User: An aspartate sits amid a largely hydrophobic patch on the head-tail joining protein from Pseudomonadota, the target of this minibinder.

Target: MTVFDAALLTLFADPNLAEDALWRPGGMGAGQAIRVIRVQPQPVVDIGGAKLVQDGTVFDVPAAVAPAIAERDTIEANGQLYRVQAPPMPTMDGRVYRLDVVAI

Starting binder: GKYSIEGKKLVAIKKGKYKDIYLIFEDEKLSALRIRIDKNTNKVVKIELLDEDEAREILENPKHVSSDEDIDENDYLIAKFVFEYYKNLRQ

Co-folded model of the target and the binder:
């Protein structure tokens, strides 16, 4: 339990894997600093010799960092604002929330 | 050794106050995860994805191959947790 939390924090601290973001409950207020990992989009579609990445953005966040994260909250990352558009999906035995978001 | 993850090799190498646990992937290209554990606190302090050349050096160096017996249950559980997260990143 604590060793898994340490491993998770180490993964989300990695500058090559994770990035800084602001989580705003209800999309309001100053927000709370968190670290998120962008999940690679799937599938990649090749049309007419051009690659087309399927539209959609998915972020992971440690559940302990954002335990109350919910639909209609916002995430701001790298200057782009996103809204959580579905209930967060618990993964990794509930230690990680996977967020379907849309740019706004 | 006593532990494997989905048939993948685990190698432990002691580095001073650290123990480095390597999980080796032999799928299309050789690669590895290196998980560095502080031996005094038993906590993970670094995780790195290694490229083919780095992973090959670990597998082909006789000093590294002989360290399987240093993997304990804690090392295994940490490595399994990290591996499961990396698998989930492709979903």

How do they meet?

Reply: The binder's fourth strand and second helix lie against a target helix and neighboring strands, with binder Tyr85 hydrogen-bonding to that aspartate, Asp60. All structures and outcomes here are computed, with no experimental check.

User: What does Glu6→Pro + Val44→Ile + Asn88→Gln do to the binder?

Reply: Loop residue Glu6 has no steady contact, strand residue Val44 touches target Ala7 and Thr10, and helix residue Asn88 bonds to target Arg98. The variant is predicted to bind worse. Backbone hydrogen bonds to Thr10 and Arg98 disappear, which may explain it.

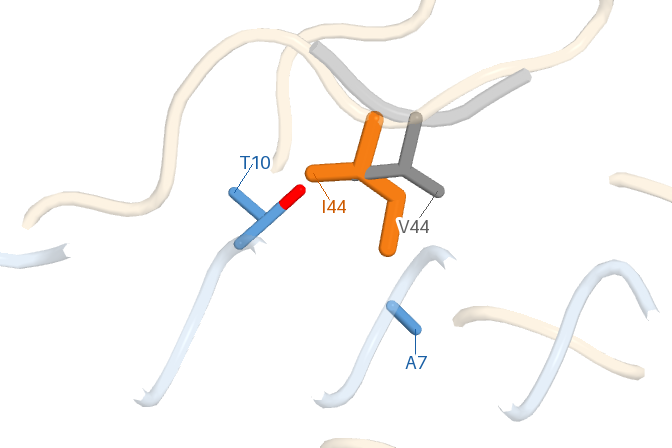
Val44→Ile beside target Ala7 and Thr10, with the old side chain gray, the new orange and target residues blue. These views use one predicted model apiece and draw its polar contacts as dashes; the description keeps to bonds found in a majority of the models.

User: And Leu89→Ile alone?

Reply: Leu89, in the second helix, only grazes the target around Leu17, Ile37 and Asp60. The calculation disfavors the mutation. Isoleucine settles against Leu17 and Ile37, so contacts don't explain the loss.

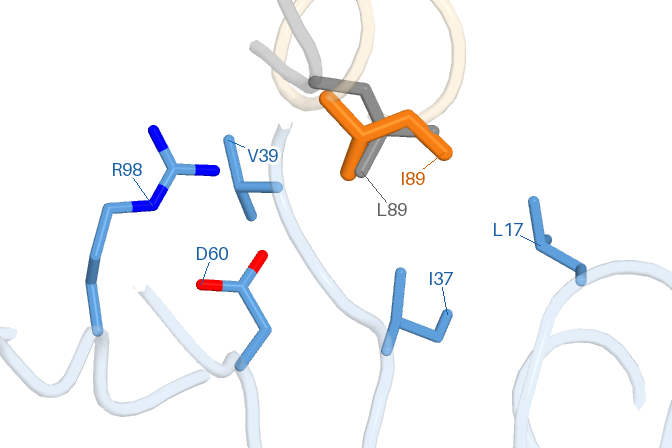
Leu89→Ile near target Leu17 and Ile37.

User: What about Leu77→Phe + Glu84→Asp + Leu89→Ile?

Reply: In that same helix, Leu77 meets target Phe4, Glu84 meets target Met92, and Leu89 makes glancing contacts. A weaker binder is expected. Phe77 keeps Phe4, but the shorter Asp84 hardly reaches Met92, and the bonds to Thr10 and Arg98 vanish, possibly contributing.

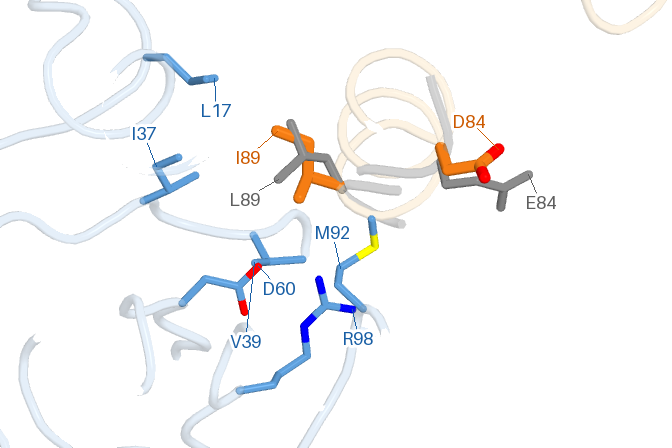
Leu89→Ile + Glu84→Asp near target Ile37 and Met92.

User: How does Val44→Pro fare?

Reply: Val44 rests on target Ala7 and Thr10. This variant is predicted to bind better and becomes the parent sequence. Pro44 covers target Ala6 and Ala7 and keeps the Thr10 backbone bond, while binder Ile47 also reaches Ala7. The compact ring probably suits the flat surface the alanines offer.

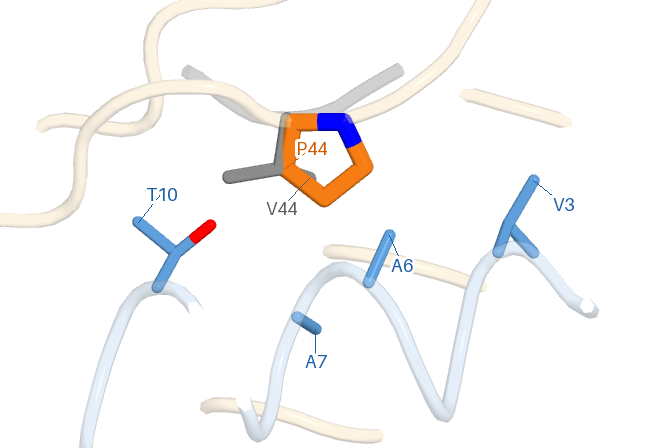
Val44→Pro beside target Ala6, Ala7 and Thr10.

User: What about Ile47→Thr, along that strand?

Reply: Ile47 touches target Ala7, Thr10 and Leu11. Predicted binding is about the same, so the parent sequence stays. Thr47 gains a hydrogen bond to Thr10 as Pro44 loses its own, perhaps an even trade.

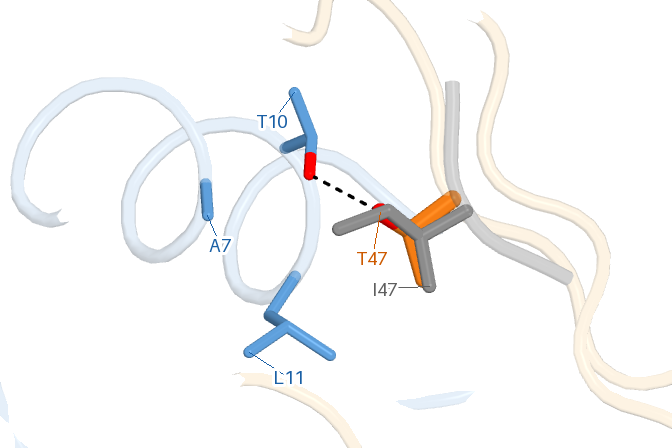
Ile47→Thr beside target Ala7, Thr10 and Leu11.

User: And Leu77→Ala + Ile78→Pro + Leu89→Gly?

Reply: These helix residues contact target Phe4, Val3 and Ile37, respectively. By the model, the variant is far less likely to bind, and no reliable pose emerges. Proline and glycine both tend to destabilize helices, and all three side chains shrink.

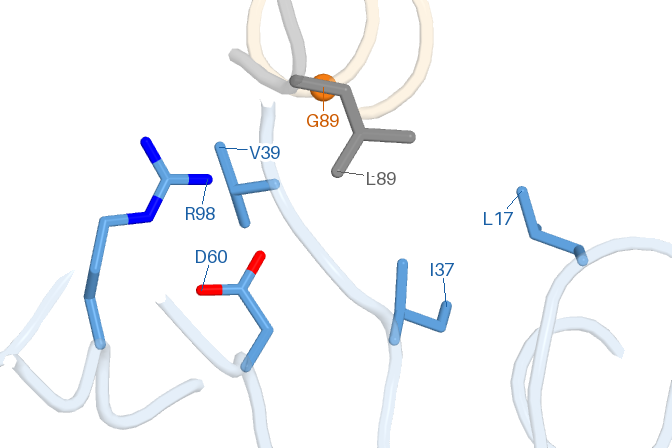
Leu89→Gly, overlaid on the parent's pose, near target Ile37 and Val39.

User: What happens with Asn74→Lys + Leu77→Gly + Asn88→Leu?

Reply: Asn74 brushes target Val3, Leu77 meets Phe4, and Asn88 bonds to Arg98. The calculation sees little difference. Lys74 has no steady contact and Gly77 nearly leaves Phe4, while Leu88 keeps the backbone bond and adds target Thr91 and Met92, possibly compensating.

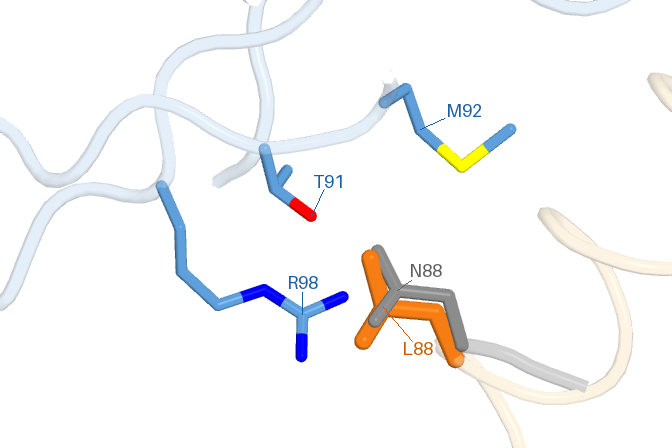
Asn88→Leu beside target Thr91, Met92 and Arg98.

User: What does Leu49→Lys do?

Reply: Leu49, on the fourth strand, has no steady target contact. The variant is expected to be a much weaker binder. Lys49 only skims target Asp14, Asn16 and Leu17, and binder Tyr86 loses target Leu11. A charge here may disturb nearby hydrophobic packing.

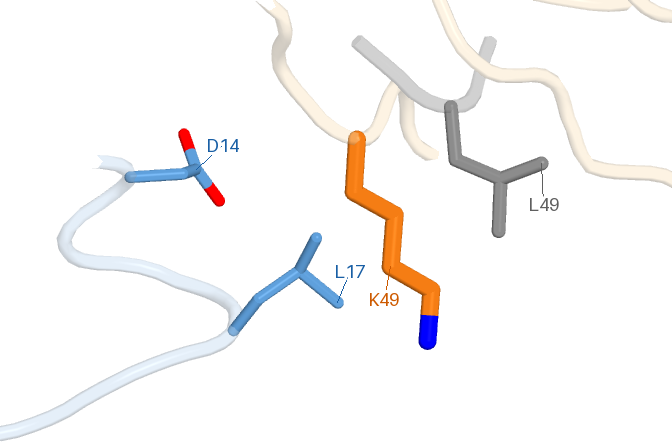
Leu49→Lys near target Asp14 and Leu17.

User: And Lys46→His + Leu77→Gly + Phe81→Val?

Reply: Lys46 brushes target Thr10, Leu77 meets Phe4, and Phe81 reaches from the helix to Phe4, Ala7, Leu8, Met92 and Arg95. The calculation strongly disfavors this set. His46 and Gly77 make only faint contacts, and Val81 retains just Phe4 and Leu8. Gly77 was tolerated earlier, so suspicion falls on the missing ring, though it isn't isolated.

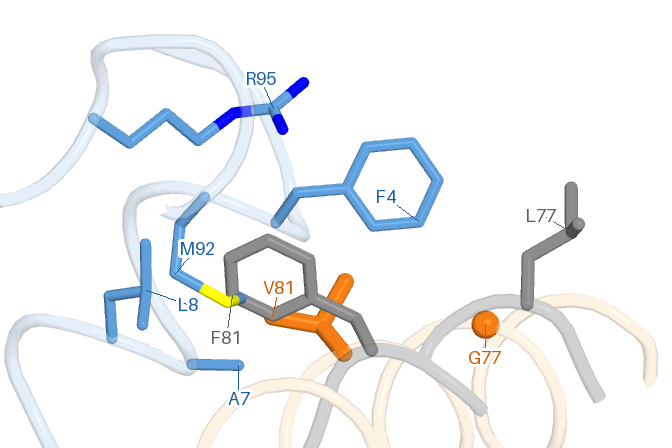
Phe81→Val + Leu77→Gly near target Phe4, Leu8 and Met92.

User: What about Lys43→Arg + Phe81→Leu + Tyr85→Phe?

Reply: Lys43 touches target Ala6 and bonds to Met1's backbone, Phe81 spans Phe4 to Arg95, and Tyr85 lies among Leu11, Phe12 and Val96, bonding to Asp60. Predicted binding is far worse. The Met1 and Asp60 bonds go, and Leu81 holds only Phe4 and Met92. Any of these losses could contribute.

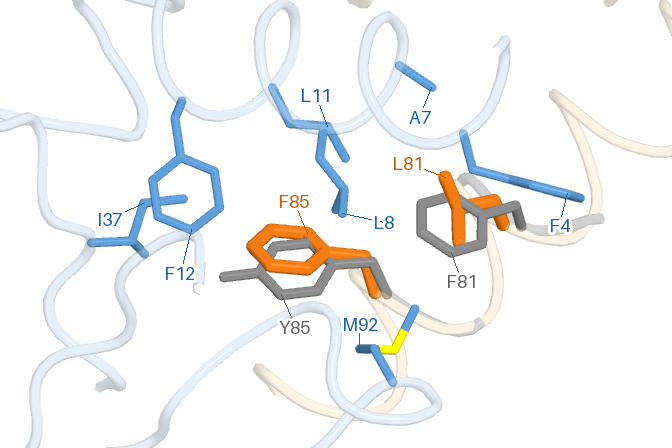
Tyr85→Phe + Phe81→Leu among target Phe4, Leu11, Phe12 and Met92.

User: And Leu89→Asp?

Reply: Leu89 leans on target Ile37. The model makes binding far less likely and finds no dependable pose. A carboxylate presumably fits poorly between hydrophobic Ile37 and the target's acidic Asp60.

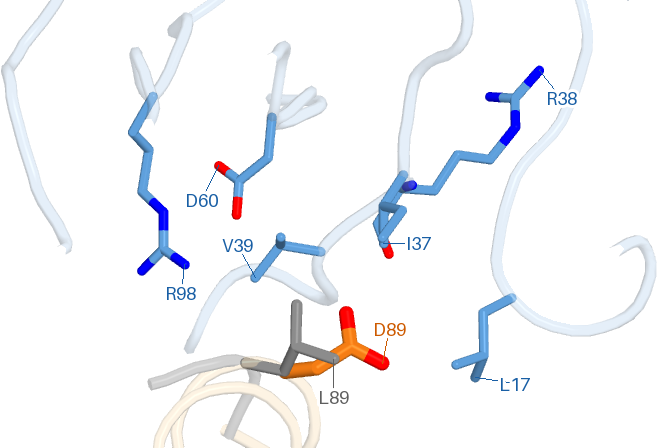
Leu89→Asp near target Ile37 and Asp60.

User: How does Lys43→Leu + Ile47→Thr + Asn88→Gln fare?

Reply: Lys43 contacts target Met1 and Ala6, Ile47 covers Ala7, Thr10 and Leu11, and Asn88 bonds to Arg98. This is expected to be a stronger binder and becomes the parent sequence. Leu43 meets target Val3, Thr47 hydrogen-bonds to Thr10, and Gln88 makes only light contacts. Binder Leu49 now touches target Leu17 and forms a backbone bond to Asp14. The strand may sit better overall, but Thr47 alone was neutral, and no single mutation can take the credit.

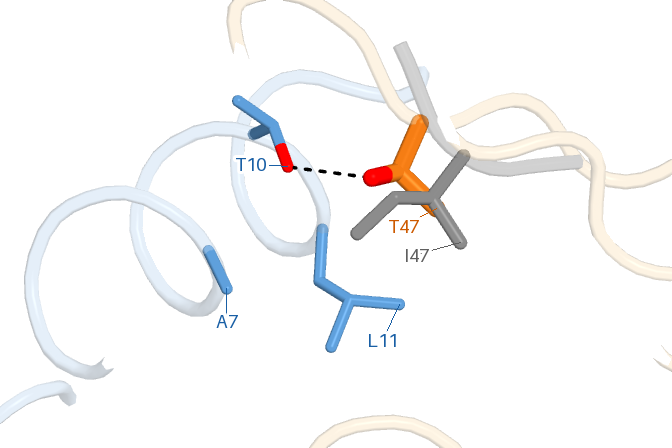
Ile47→Thr beside target Thr10 and Leu11.

User: What does Leu89→Met do?

Reply: Leu89 still rests on target Ile37. The mutation is heavily disfavored by the calculation. Met89 keeps Ile37, while binder Tyr85 exchanges target Leu8 for Ile37. These modest changes don't explain so large a drop.

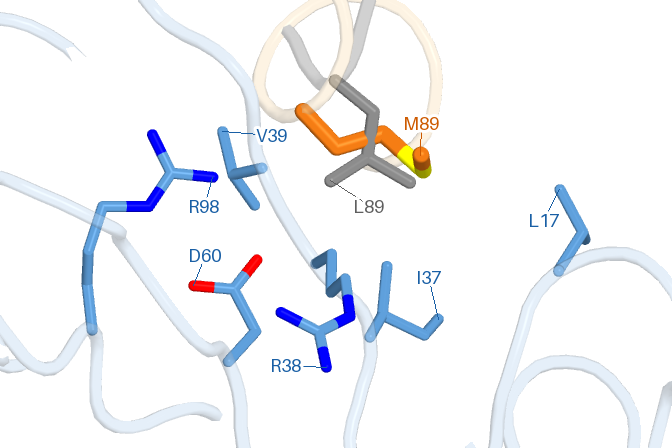
Leu89→Met near target Ile37 and Val39.

User: And Leu33→Trp + Leu49→Ile + Phe81→Thr?

Reply: Leu33, on the third strand, touches target Leu11. Leu49 engages Asp14 and Leu17, and Phe81 contacts Phe4, Leu8, Met92 and Arg95. The variant is predicted to bind worse. Trp33 keeps Leu11, but Ile49 loses the Asp14 bond and Thr81 falls short of Met92 and Arg95, both plausible costs.

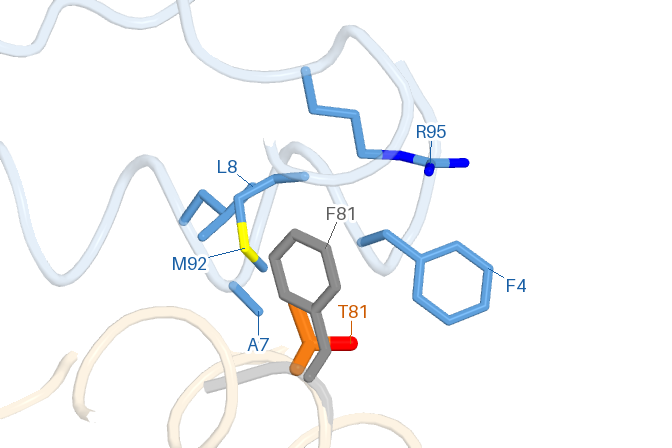
Phe81→Thr near target Phe4, Leu8, Met92 and Arg95.

User: What about Leu89→Ile in this parent sequence?

Reply: Leu89's partner is target Ile37. Predicted binding hardly changes, and leucine stays. Ile89 touches Ile37 and Val39, and binder Gln88 bonds to target Arg98. This mutation was disfavored earlier, so its effect seems to depend on the surrounding sequence.

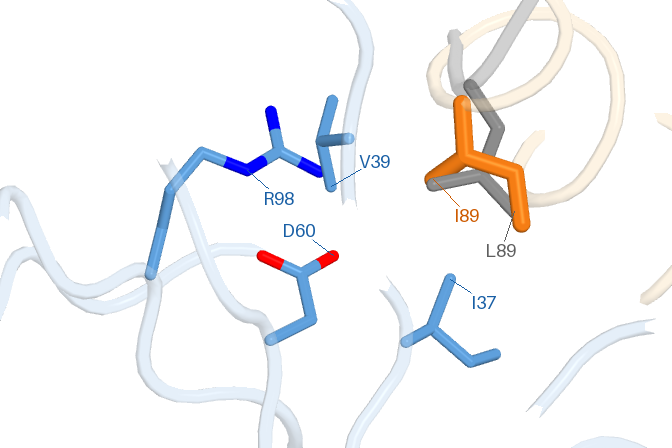
Leu89→Ile beside target Ile37 and Val39.

User: And Tyr85→Phe by itself?

Reply: Tyr85 contacts target Leu8, Leu11, Phe12, Met92 and Val96, and bonds to Asp60. The calculation rates the two about equally, so tyrosine stays. Phe85 loses the bond but keeps most hydrophobic partners and adds Ile37, suggesting the ring matters more than the hydroxyl.

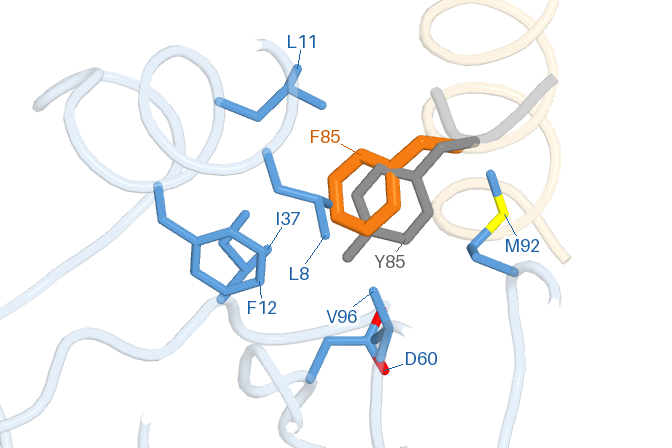
Tyr85→Phe among target Leu11, Phe12, Asp60 and Met92.

User: What happens with Asn42→Met + Pro44→Gln + Phe81→Leu?

Reply: Asn42 brushes target Val3, Pro44 covers Ala6 and Ala7, and Phe81 bridges Phe4 and Met92. A much weaker binder is expected. The pose shifts: Met42 and Gln44 scarcely reach the target, Leu81 lands on Leu11 and Met92, and binder Thr47 loses Thr10 and Leu11. Removing both rings may unseat the binder.

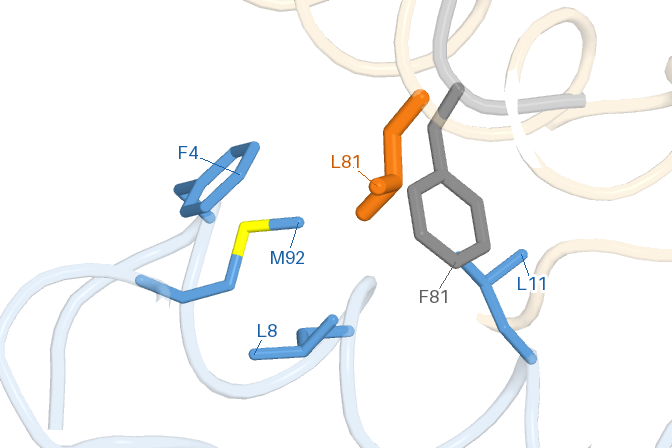
Phe81→Leu, with the old binder overlaid on the new pose, near target Phe4, Leu11 and Met92.

User: And Ser4→Tyr + Pro44→Ile + Leu77→Asn?

Reply: Binder loop residue Ser4 has no steady contact, Pro44 covers the target's two alanines, and Leu77 meets Phe4. The variant is predicted to bind far worse. Tyr4 stays clear of the target, Asn77 only grazes Phe4, and Ile44 takes up Ala7 and Thr10. Binder Thr47 and Leu49 lose their bonds to Thr10 and Asp14, suggesting a less well seated strand.

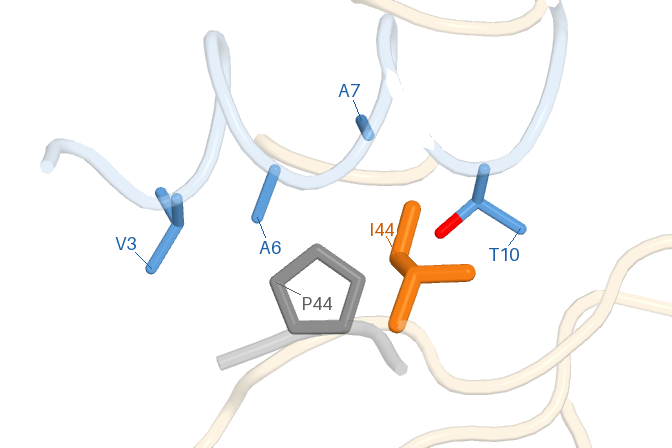
Pro44→Ile beside target Ala6, Ala7 and Thr10.

User: Which design comes out best?

Reply: The one carrying Lys43→Leu + Val44→Pro + Ile47→Thr + Asn88→Gln. It is predicted to bind far better than the start, with a confidently modelled interface.

Final binder: GKYSIEGKKLVAIKKGKYKDIYLIFEDEKLSALRIRIDKNTNLPVKTELLDEDEAREILENPKHVSSDEDIDENDYLIAKFVFEYYKQLRQ

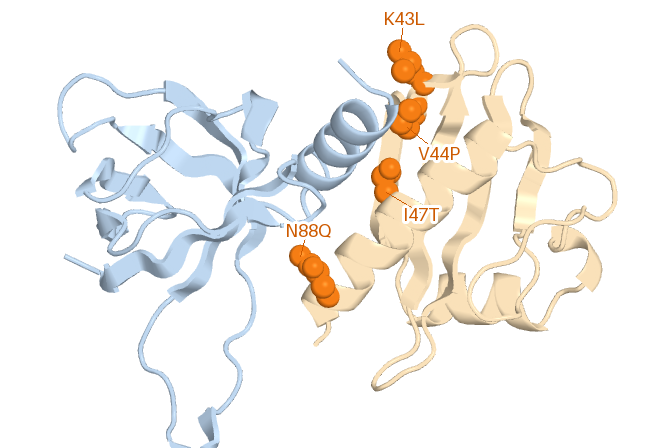
The final complex, with the target pale blue, the binder pale orange and side chains that differ from the start as orange spheres.

User: So what does this target want?

Reply: The predictions favor a mostly hydrophobic face built around two aromatic residues. Binder Phe81 bridges target Phe4, Leu8 and Met92, and every variant shrinking it fares worse, though always alongside other mutations. At binder position 85, tyrosine or phenylalanine suits target Leu11 and Phe12, and the Asp60 bond appears optional.

Along the binder's strand, they favor compact Pro44 over the target's alanines and, in combination, Leu43 against target Val3 and Thr47 bonding to target Thr10, with Leu49 beside target Leu17. Leucine is the safest choice at binder position 89, against target Ile37, while 77 and 88 seem more forgiving. The predictions argue against lysine at 49, aspartate or methionine at 89 and, less certainly, combined helix-breaking mutations in the second helix.